# Side-chain changes in a minibinder against a phosphoribosyltransferase

## The starting design and its binding site

The starting design is a 91-residue helical minibinder that lays its third helix across the surface of its target, a phosphoribosyltransferase.

Target sequence: MRNRLDLHGLAHWLRLALPRACPGCGGQLGQAAGLCWHCRAGLRPRVERHSPLSPFQEPHLVTLGRYQGPVRRAVRALKYGQAREVAPVLGGLLASAVPDQWQVVGVVPVPLHPARERERGFNQAGLLAAAIADTLQVPYAPAALRRERRTQQQAKLSGEERRQNVAGAFAADASQLSEGAVLLVDDVLTTGHTLRACREALRAQGVEEFYYAVAAH

Starting binder sequence: SVDVDFGAIDPSNFTDEESLELLAYIIEVLEKDQVDTQQVVEIEGVAQQLTDKSQAIPRAGKGLVPYTYDVWIQAKRARNMARGEQARRAQ

In silico complex, binder last:
């Protein structure tokens, strides 16, 4: 037996990480990946019982805190800074706070409008969802939802026909999801309209249990 | 498989830096399929201990521990990787 792991050698390699400005605060990133330790310490991973997503007071939502201070800076870094480096930190913290009892079988991001995704080059909810799925070791399922754009032809439909098409503002495909709970992911929760529309599209495809993760609420 | 007795590792007194180094090694050997089935079980146990320890700390909220959140993330990831590997080998 033996053998102590050579933790000294591993620590040396980690300390060779390149110094960069922290995209959250502008300070030294040091050896941290994505966000400095000061910015990470300002995040408060938690499970919420109260949100616009559920009228019941059961645990259903994980967040990193309210959209202010260090949480706001982290979300802005995700949107406008170094998203590829920031998303693993934020997604990892969200995933770590997800209760095992939820038994999540798939992680589904809210789709970004195609024009905005083309302009930005990525979907921040997608980057978060991928990082969450990696930490949870469950499928990342971005193809389970897509946005449907309304056309001028759809705008001429009757009220009943339009309600059917508006209810389908998102199209869902649950064929790649195992039976069980889905974790819906977005970067910020405000009114909950988007997340509820995503939930209803997936529910129409047979998904019955939903939980949510957002960076800020 | 690697010559490491994961069952002999007691991480309760590890610093966060030592925990991260151990977790990085665990994730590497799991990804490279360098552990036998007994070692995977032992790895899940070590990763679970680190998950439990780290989960209690983040709620304290003091800007005190530069690596505690990183330990929490990687411990949960390693534990879930070990669980998945056990399920895969049982098929």
């Amino acid at each position: 037996m033996r053998n102590r792991l050579d933790l000294h050698g591993l620590a040396h390699w980690l300390r060779l990480a390149l110094p960069r400005a922290c995209p959250g605060c502008g300070g030294q990133l040091g050896q941290a990946a994505g966000l400095c330790w000061h910015c990470r310490a300002g995040l408060r991973p938690r499970v919420e019982r109260h949100s616009p997503l559920s009228p019941f007071q059961e645990p259903h939502l994980v967040t990193l805190g309210r959209y202010q201070g260090p949480v706001r800076r982290a979300v802005r870094a995700l949107k406008y800074g170094q998203a590829r480096e920031v998303a693993p930190v934020l997604g990892g913290l969200l995933a770590s706070a997800v209760p095992d009892q939820w038994q999540v079988v798939g992680v589904v991001p809210v789709p970004l409008h195609p024009a905005r995704e083309r302009e930005r080059g990525f979907n921040q909810a997608g980057l978060l969802a991928a990082a969450i799925a990696d930490t949870l070791q469950v499928p990342y399922a971005p193809a389970a939802l897509r946005r449907e754009r309304r056309t001028q032809q759809q705008a001429k439909l009757s009220g009943e026909e339009r309600r059917q098409n508006v209810a389908g503002a998102f199209a869902a495909d649950a064929s790649q999801l195992s039976e069980g709970a889905v974790l819906l992911v977005d970067d910020v929760l405000t009114t909950g309209h988007t997340l509820r529309a995503c939930r209803e599209a997936l529910r129409a495809q047979g998904v019955e249990e939903f939980y949510y993760a957002v960076a800020a609420h | 498989s690697v010559d490491v007795d994961f069952g002999a590792i007691d991480p309760s007194n590890f610093t966060d830096e030592e925990s991260l180094e151990l977790l990085a090694y665990i994730i590497e050997v799991l990804e490279k399929d360098q552990v036998d089935t007994q070692q995977v079980v032992e790895i899940e146990g070590v990763a679970q201990q680190l998950t439990d320890k780290s989960q209690a700390i983040p709620r304290a909220g003091k800007g005190l521990v530069p690596y505690t959140y990183d330990v929490w993330i990687q411990a949960k990831r390693a534990r879930n990787m070990a669980r998945g590997e056990q399920a895969r080998r049982a098929q």

At the beginning of helix 3, binder P66 and Y67 rest against target W37, binder Y69 lies on target R40, P45 and L93, and binder D70 forms a salt bridge with R40. In the middle, binder W72 covers target P45, S96 and A97, binder I73 meets target G92 and L93, and binder K76 hydrogen-bonds to the target backbone at A95, S96 and V98. Farther along, binder R77 and R79 pair with target D134 and D100, respectively. Binder N80 hydrogen-bonds to the backbone of target T135 and L136, and binder M81 touches target Q137.

All structures described here, and all gains, losses and neutral effects, are computational estimates rather than measurements. Each variant is built on and compared with the parent, meaning the best design up to that point. Changes always refer to binder residues.

## Along helix 3, from target W37 to Q137

R77K replaces an arginine that lies against target D134 and T135 and forms a salt bridge with D134. The variant is predicted to bind much more tightly and becomes the parent. Lysine keeps the same contacts, while neighboring binder K76 gains contact with target T135 and loses its hydrogen bond to A95. The smaller charged group may fit this site more easily, but the contacts do not explain so large a gain.

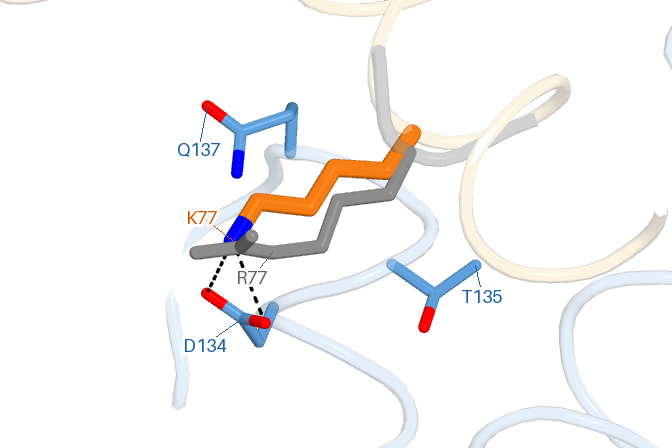
R77K beside target D134, T135 and Q137, with the old side chain in gray, the new one in orange and target residues in blue. Here and below, any dashes link polar atoms that lie close in one sampled model; the discussion ignores those that don't recur across predictions.

Y67W/R83Y alters both ends of the binding surface: Y67 rests on target W37, and R83 pairs with target D100 in this parent. The result is a far poorer predicted binder, and neither change is kept. It cannot be placed reliably on the target, so its new contacts are unknown. Crowding by the larger ring or loss of the charge pair could be responsible, and the two cannot be separated.

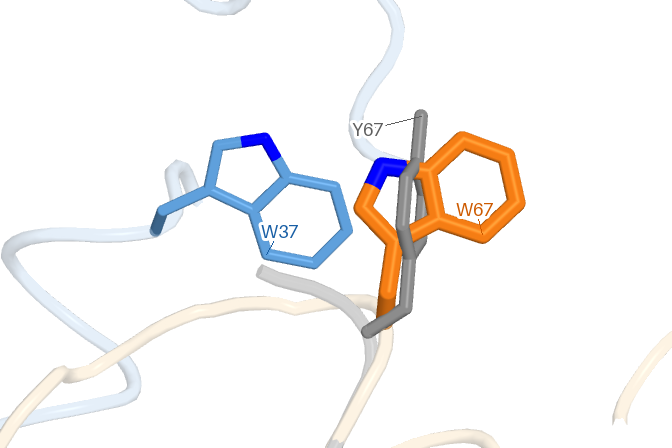
Y67W near target W37, with the variant superimposed on the parent's pose.

P58I/G84K changes a proline in helix 2 and a glycine in helix 3, neither of which has a persistent target contact. This variant is a better predicted binder, and both changes are carried forward. I58 makes no lasting contact either, whereas K84 hydrogen-bonds to target Q137. Binder K76 loses its bond to target V98. The added reach to Q137 may help, as may replacing two residues that tend to destabilize helices, but neither change can be credited alone.

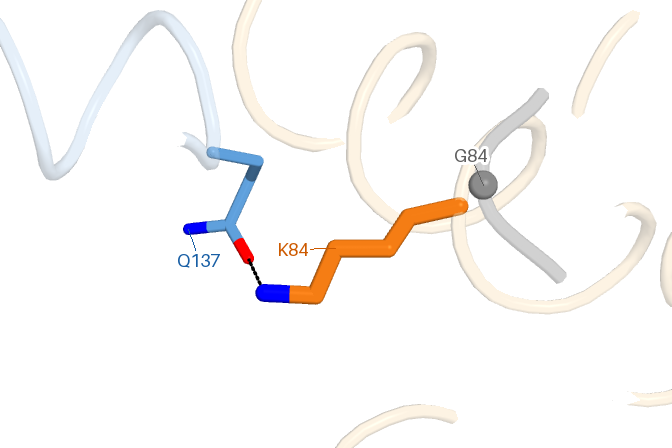
G84K shown with target Q137.

N80S shortens a residue that hydrogen-bonds to the backbone of target T135 and fits against L136 and Q137. Predicted binding is much weaker, so N80 stays. No dependable bound structure emerges. Serine can also form hydrogen bonds, but it is probably too short to reach the target backbone and fill the space occupied by the asparagine amide.

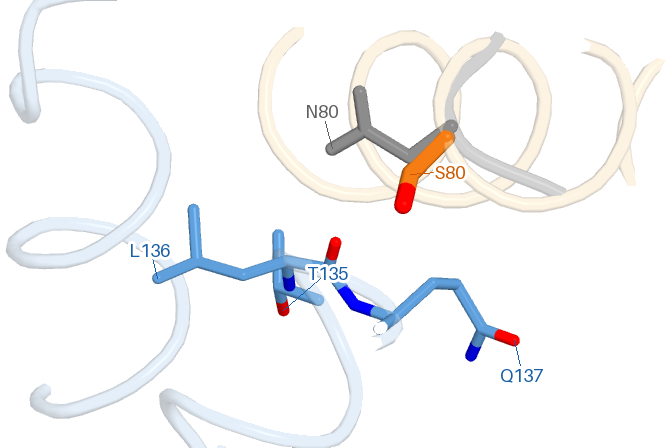
N80S overlaid on the parent's pose, with target T135, L136 and Q137.

W72L puts a smaller hydrophobic residue in place of a ring that spans target P45, L93, S96 and A97 in the parent. The variant is predicted to bind more tightly and is adopted as the parent. L72 touches only S96, but binder Y69 gains contact with target P45, and binder K76 recovers its backbone bonds to target A95 and V98. Binder L64, Y69 and R83 lose their contacts with target W37, R40 and D100, respectively. Leucine may let its neighbors settle more favorably, which would explain why covering less of the target can be an advantage here.

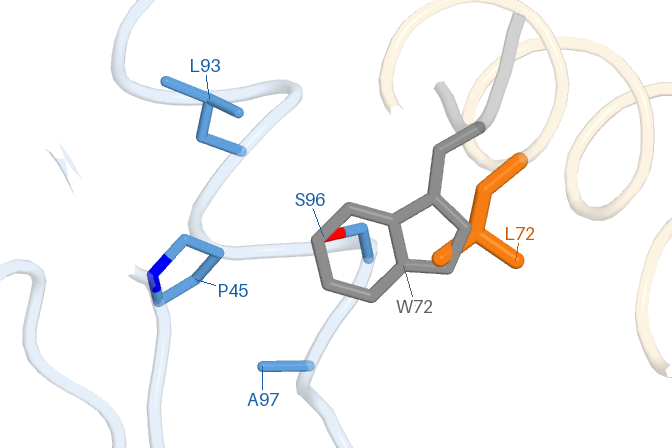
W72L among target P45, L93, S96 and A97.

Y69W/K84R enlarges the ring lying on target P45 and L93 and exchanges the lysine bonded to target Q137. The pair is predicted to bind more weakly and is dropped. Both new residues retain those contacts, and binder R83 regains its salt bridge to target D100. However, binder K76 loses its backbone bonds to target A95 and V98, as does binder N80 to target L136. The bulkier ring may shift the helix, although an effect of R84 cannot be excluded.

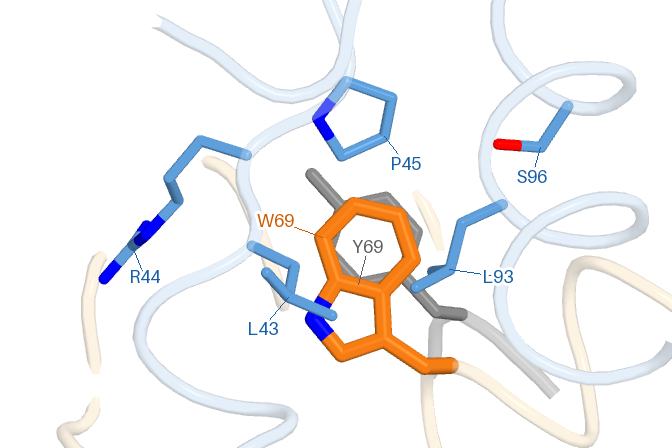
Y69W with target L43, R44, P45, L93 and S96.

E28W/K84N combines a change in helix 1, where E28 has no stable target contact, with another replacement of the lysine bonded to target Q137. Predicted binding is essentially unchanged, and the parent is retained. W28 finds no regular partner, N84 bonds to the backbone of Q137, and binder K77 also comes to touch Q137. This suggests that position 84 does not require a positive charge.

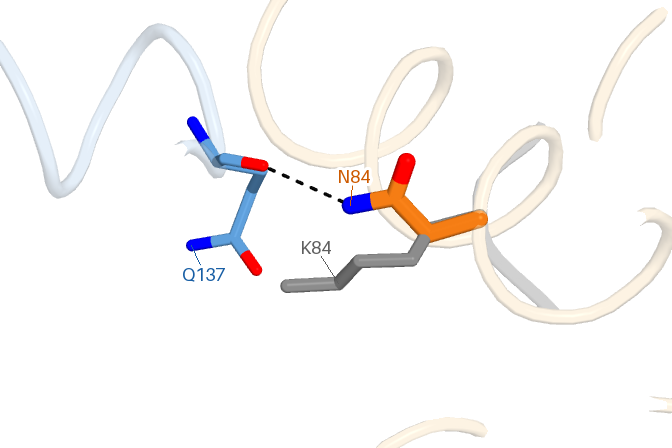
K84N next to target Q137.

R79Q removes the charge from a residue that forms a salt bridge with target D100. The variant is a poorer predicted binder, and R79 is kept. Q79 has no lasting contact. Binder K76 now pairs with D100 and gives up its backbone bonds to target A95 and S96, while binder Y69 moves from target P45 to R40 and A41. R79 therefore appears both to satisfy the acidic side chain and to leave K76 free to engage the backbone.

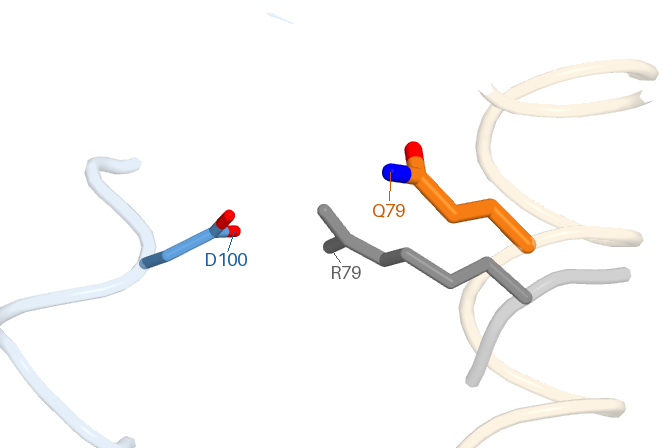
R79Q shown with target D100.

## The edge near target W37

Y67M exchanges the aromatic ring resting on target W37 for a flexible hydrophobic chain. The variant is predicted to bind about as tightly as the parent and is not taken forward. M67 only grazes W37, so close ring contact at this position seems to contribute little.

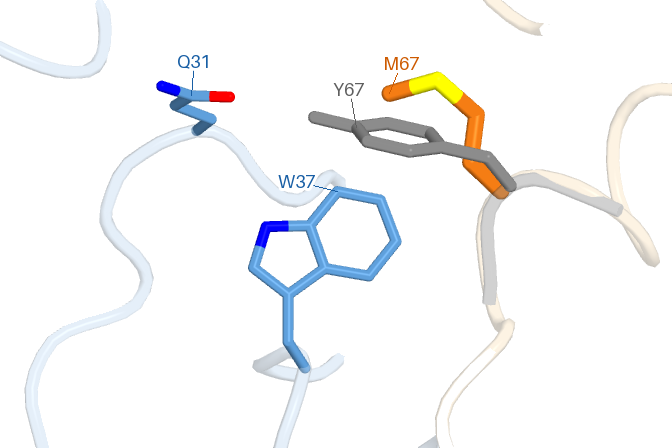
Y67M with target Q31 and W37.

V65H replaces a valine early in helix 3 that makes no consistent contact with the target. The computed effect on binding is neutral, and V65 remains. Histidine just brushes target W37, probably too lightly to matter.

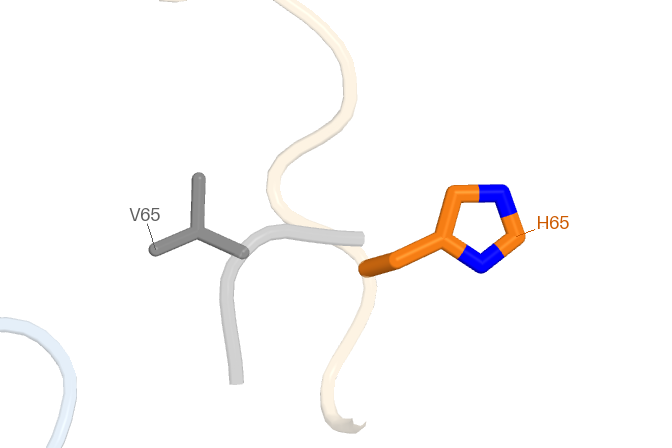
V65H, with the parent superimposed on the variant's pose and no target residue near enough to draw.

## The supporting helices and the center of the interface

T51V swaps a hydroxyl for a methyl group at a helix 2 position with no regular target partner. Predicted affinity stays about the same, leaving the parent in place. V51 does not engage the target either, and its similar branched shape presumably preserves the local structure.

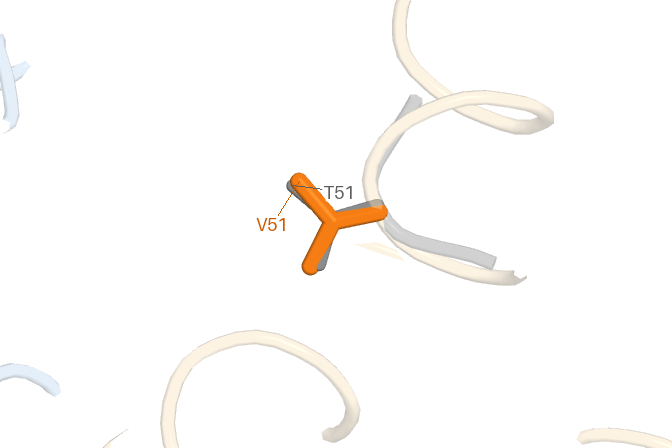
T51V, with no target residue close enough to be shown.

E21I replaces an acidic residue in helix 1 that has no sustained contact with the target. The variant is neither a better nor a poorer predicted binder and is set aside. I21 also lacks a stable contact, so the added hydrophobic surface apparently has nothing on the target to bury itself against.

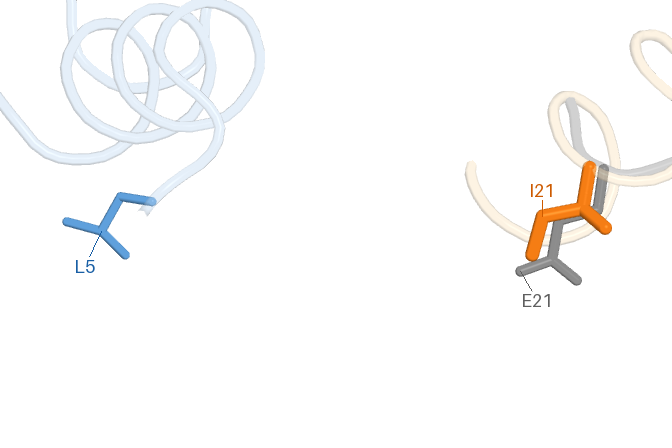
E21I shown with target L5.

L72F/K84G puts an aromatic ring in place of the leucine touching target S96 and removes the side chain bonded to target Q137. The variant is predicted to bind far more weakly, and L72 and K84 are retained. Its placement is too uncertain for contacts to be assigned. Earlier parents dock with both the larger W72 and G84, so neither bulk nor glycine alone is a sufficient explanation. The particular shape of phenylalanine may fit badly, perhaps compounded by the loss of the lysine.

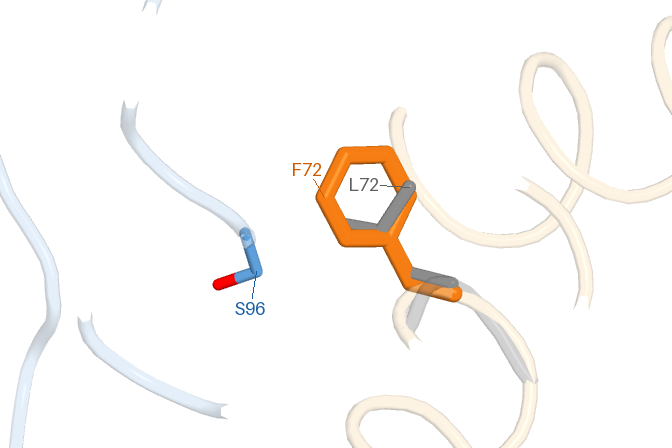
L72F beside target S96.

A24G removes the methyl group of a helix 1 alanine that has no persistent target contact. Predicted binding is comparable to that of the parent, which is kept. G24 adds no contact, and the helix seems to tolerate the extra flexibility.

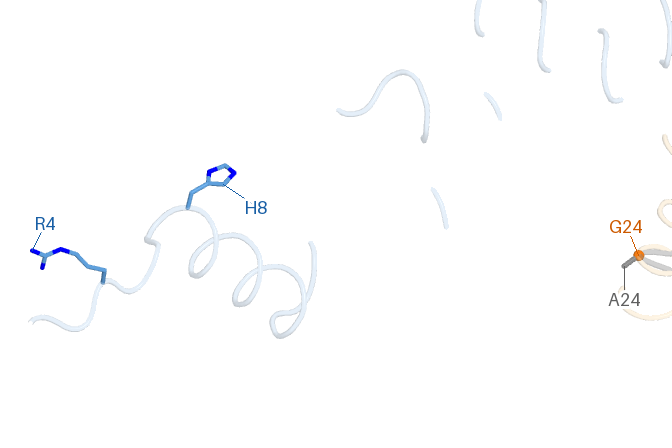
A24G with target R4 and H8.

A24R places a long, positively charged side chain at the same noncontacting position. This change leaves predicted affinity about level and is not adopted. Even arginine establishes no lasting interaction with the target, suggesting that side-chain size here has little bearing on the interface.

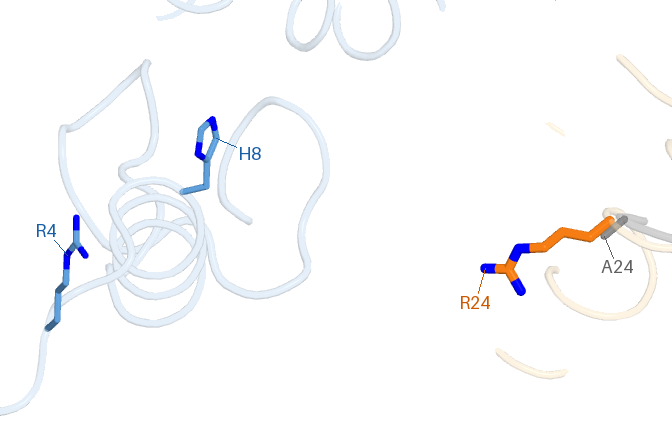
A24R with target R4 and H8.

## The flanks near target R40, P45 and Q137

D70E lengthens the acidic side chain that forms a salt bridge with target R40. The variant is an equivalent predicted binder, and D70 stays. E70 makes only marginal contact with R40, which implies that this salt bridge adds little, as is common for charge pairs exposed to water.

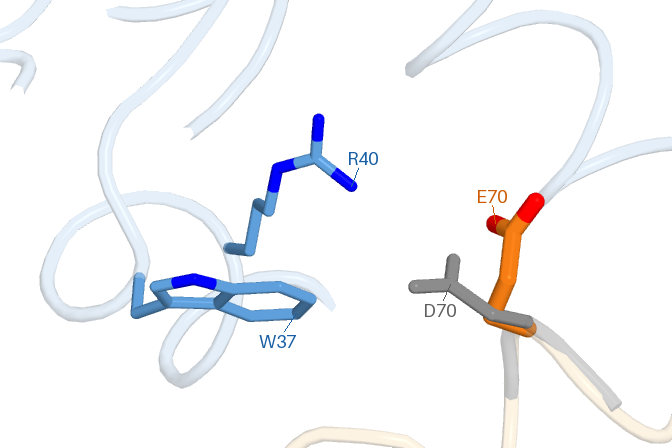
D70E near target W37 and R40.

R83H/K84L changes an arginine that only skims target D100 and the lysine that hydrogen-bonds to target Q137. There is no appreciable shift in predicted binding, so the parent stands. H83 has no stable contact, and L84 lies against Q137. Nonpolar contact may substitute for the hydrogen bond at position 84, and R83 appears dispensable in this parent.

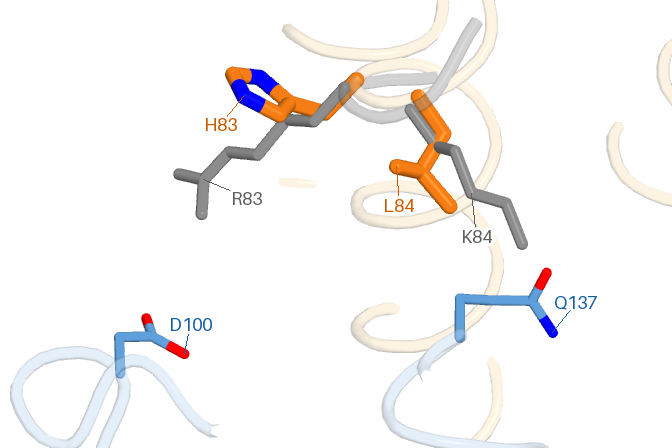
R83H/K84L with target D100 and Q137.

E28Y/Y69I replaces the noncontacting glutamate of helix 1 together with the tyrosine lying on target P45 and L93. The variant is predicted to bind more weakly and is not kept. Y28 makes no lasting contact, while I69 touches target R40 and L93 but not P45. Binder K76 loses its backbone bonds to target A95 and V98, and binder K77 leaves target T135, although binder R83 pairs with target D100. The same K76 bonds are lost with Y69W/K84R, suggesting that tyrosine seats the helix better than either replacement, though neither variant isolates position 69.

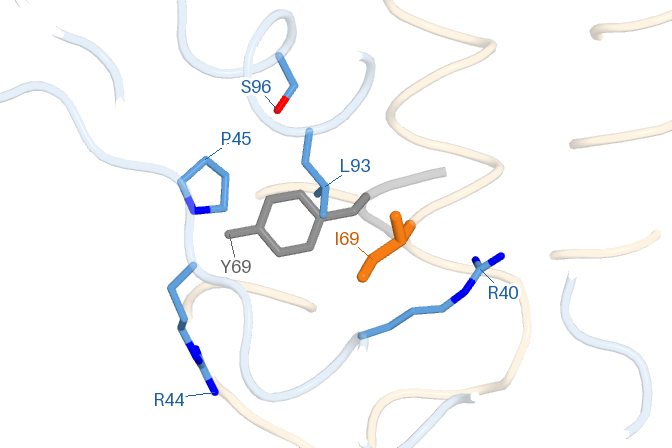
Y69I among target R40, R44, P45, L93 and S96.

## The interface as a whole

The best design in the series is P58I/W72L/R77K/G84K, which is predicted to bind much more tightly than the starting design and has a confidently modelled interface.

Final binder sequence: SVDVDFGAIDPSNFTDEESLELLAYIIEVLEKDQVDTQQVVEIEGVAQQLTDKSQAIIRAGKGLVPYTYDVLIQAKKARNMARKEQARRAQ

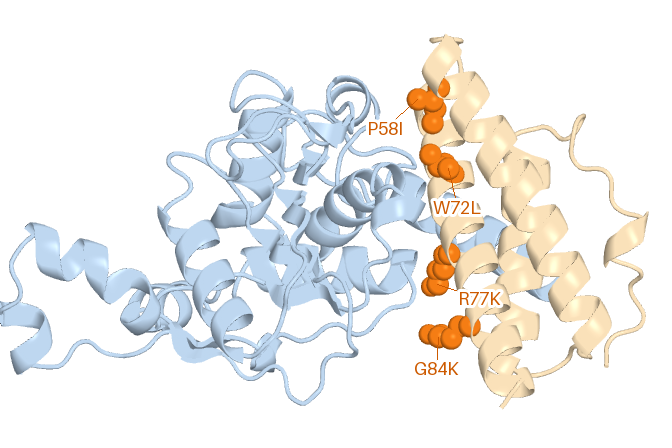
The final complex, with the target in pale blue, the binder in pale orange and side chains that differ from the start as orange spheres.

The predictions favor a single binding helix with a largely hydrophobic first half and a polar, positively charged second half. In the first half, binder P66 and Y67 meet target W37, while binder Y69, L72 and I73 cover the patch formed by target P45, G92, L93 and S96. Leucine is preferred to tryptophan at position 72, and tyrosine appears the best of the residues tried at 69.

In the second half, the predictions favor lysine over arginine at binder position 77, opposite target D134, and arginine at 79, opposite target D100. Binder K76 and N80 supply hydrogen bonds to the target backbone, although the role of K76, like those of P66, I73 and M81, is inferred from contacts alone. At position 84, lysine, asparagine and leucine all reach target Q137 in designs of similar predicted affinity. Positions 65, 67 and 70 tolerate the replacements tried, as do 21, 24 and 51 on the supporting helices.

The predictions argue against shortening N80 to serine or neutralizing R79, and against the combinations Y67W/R83Y and L72F/K84G. They also give no support to adding bulk in the hydrophobic patch, where a side chain seems most useful when it leaves its neighbors well placed against the target.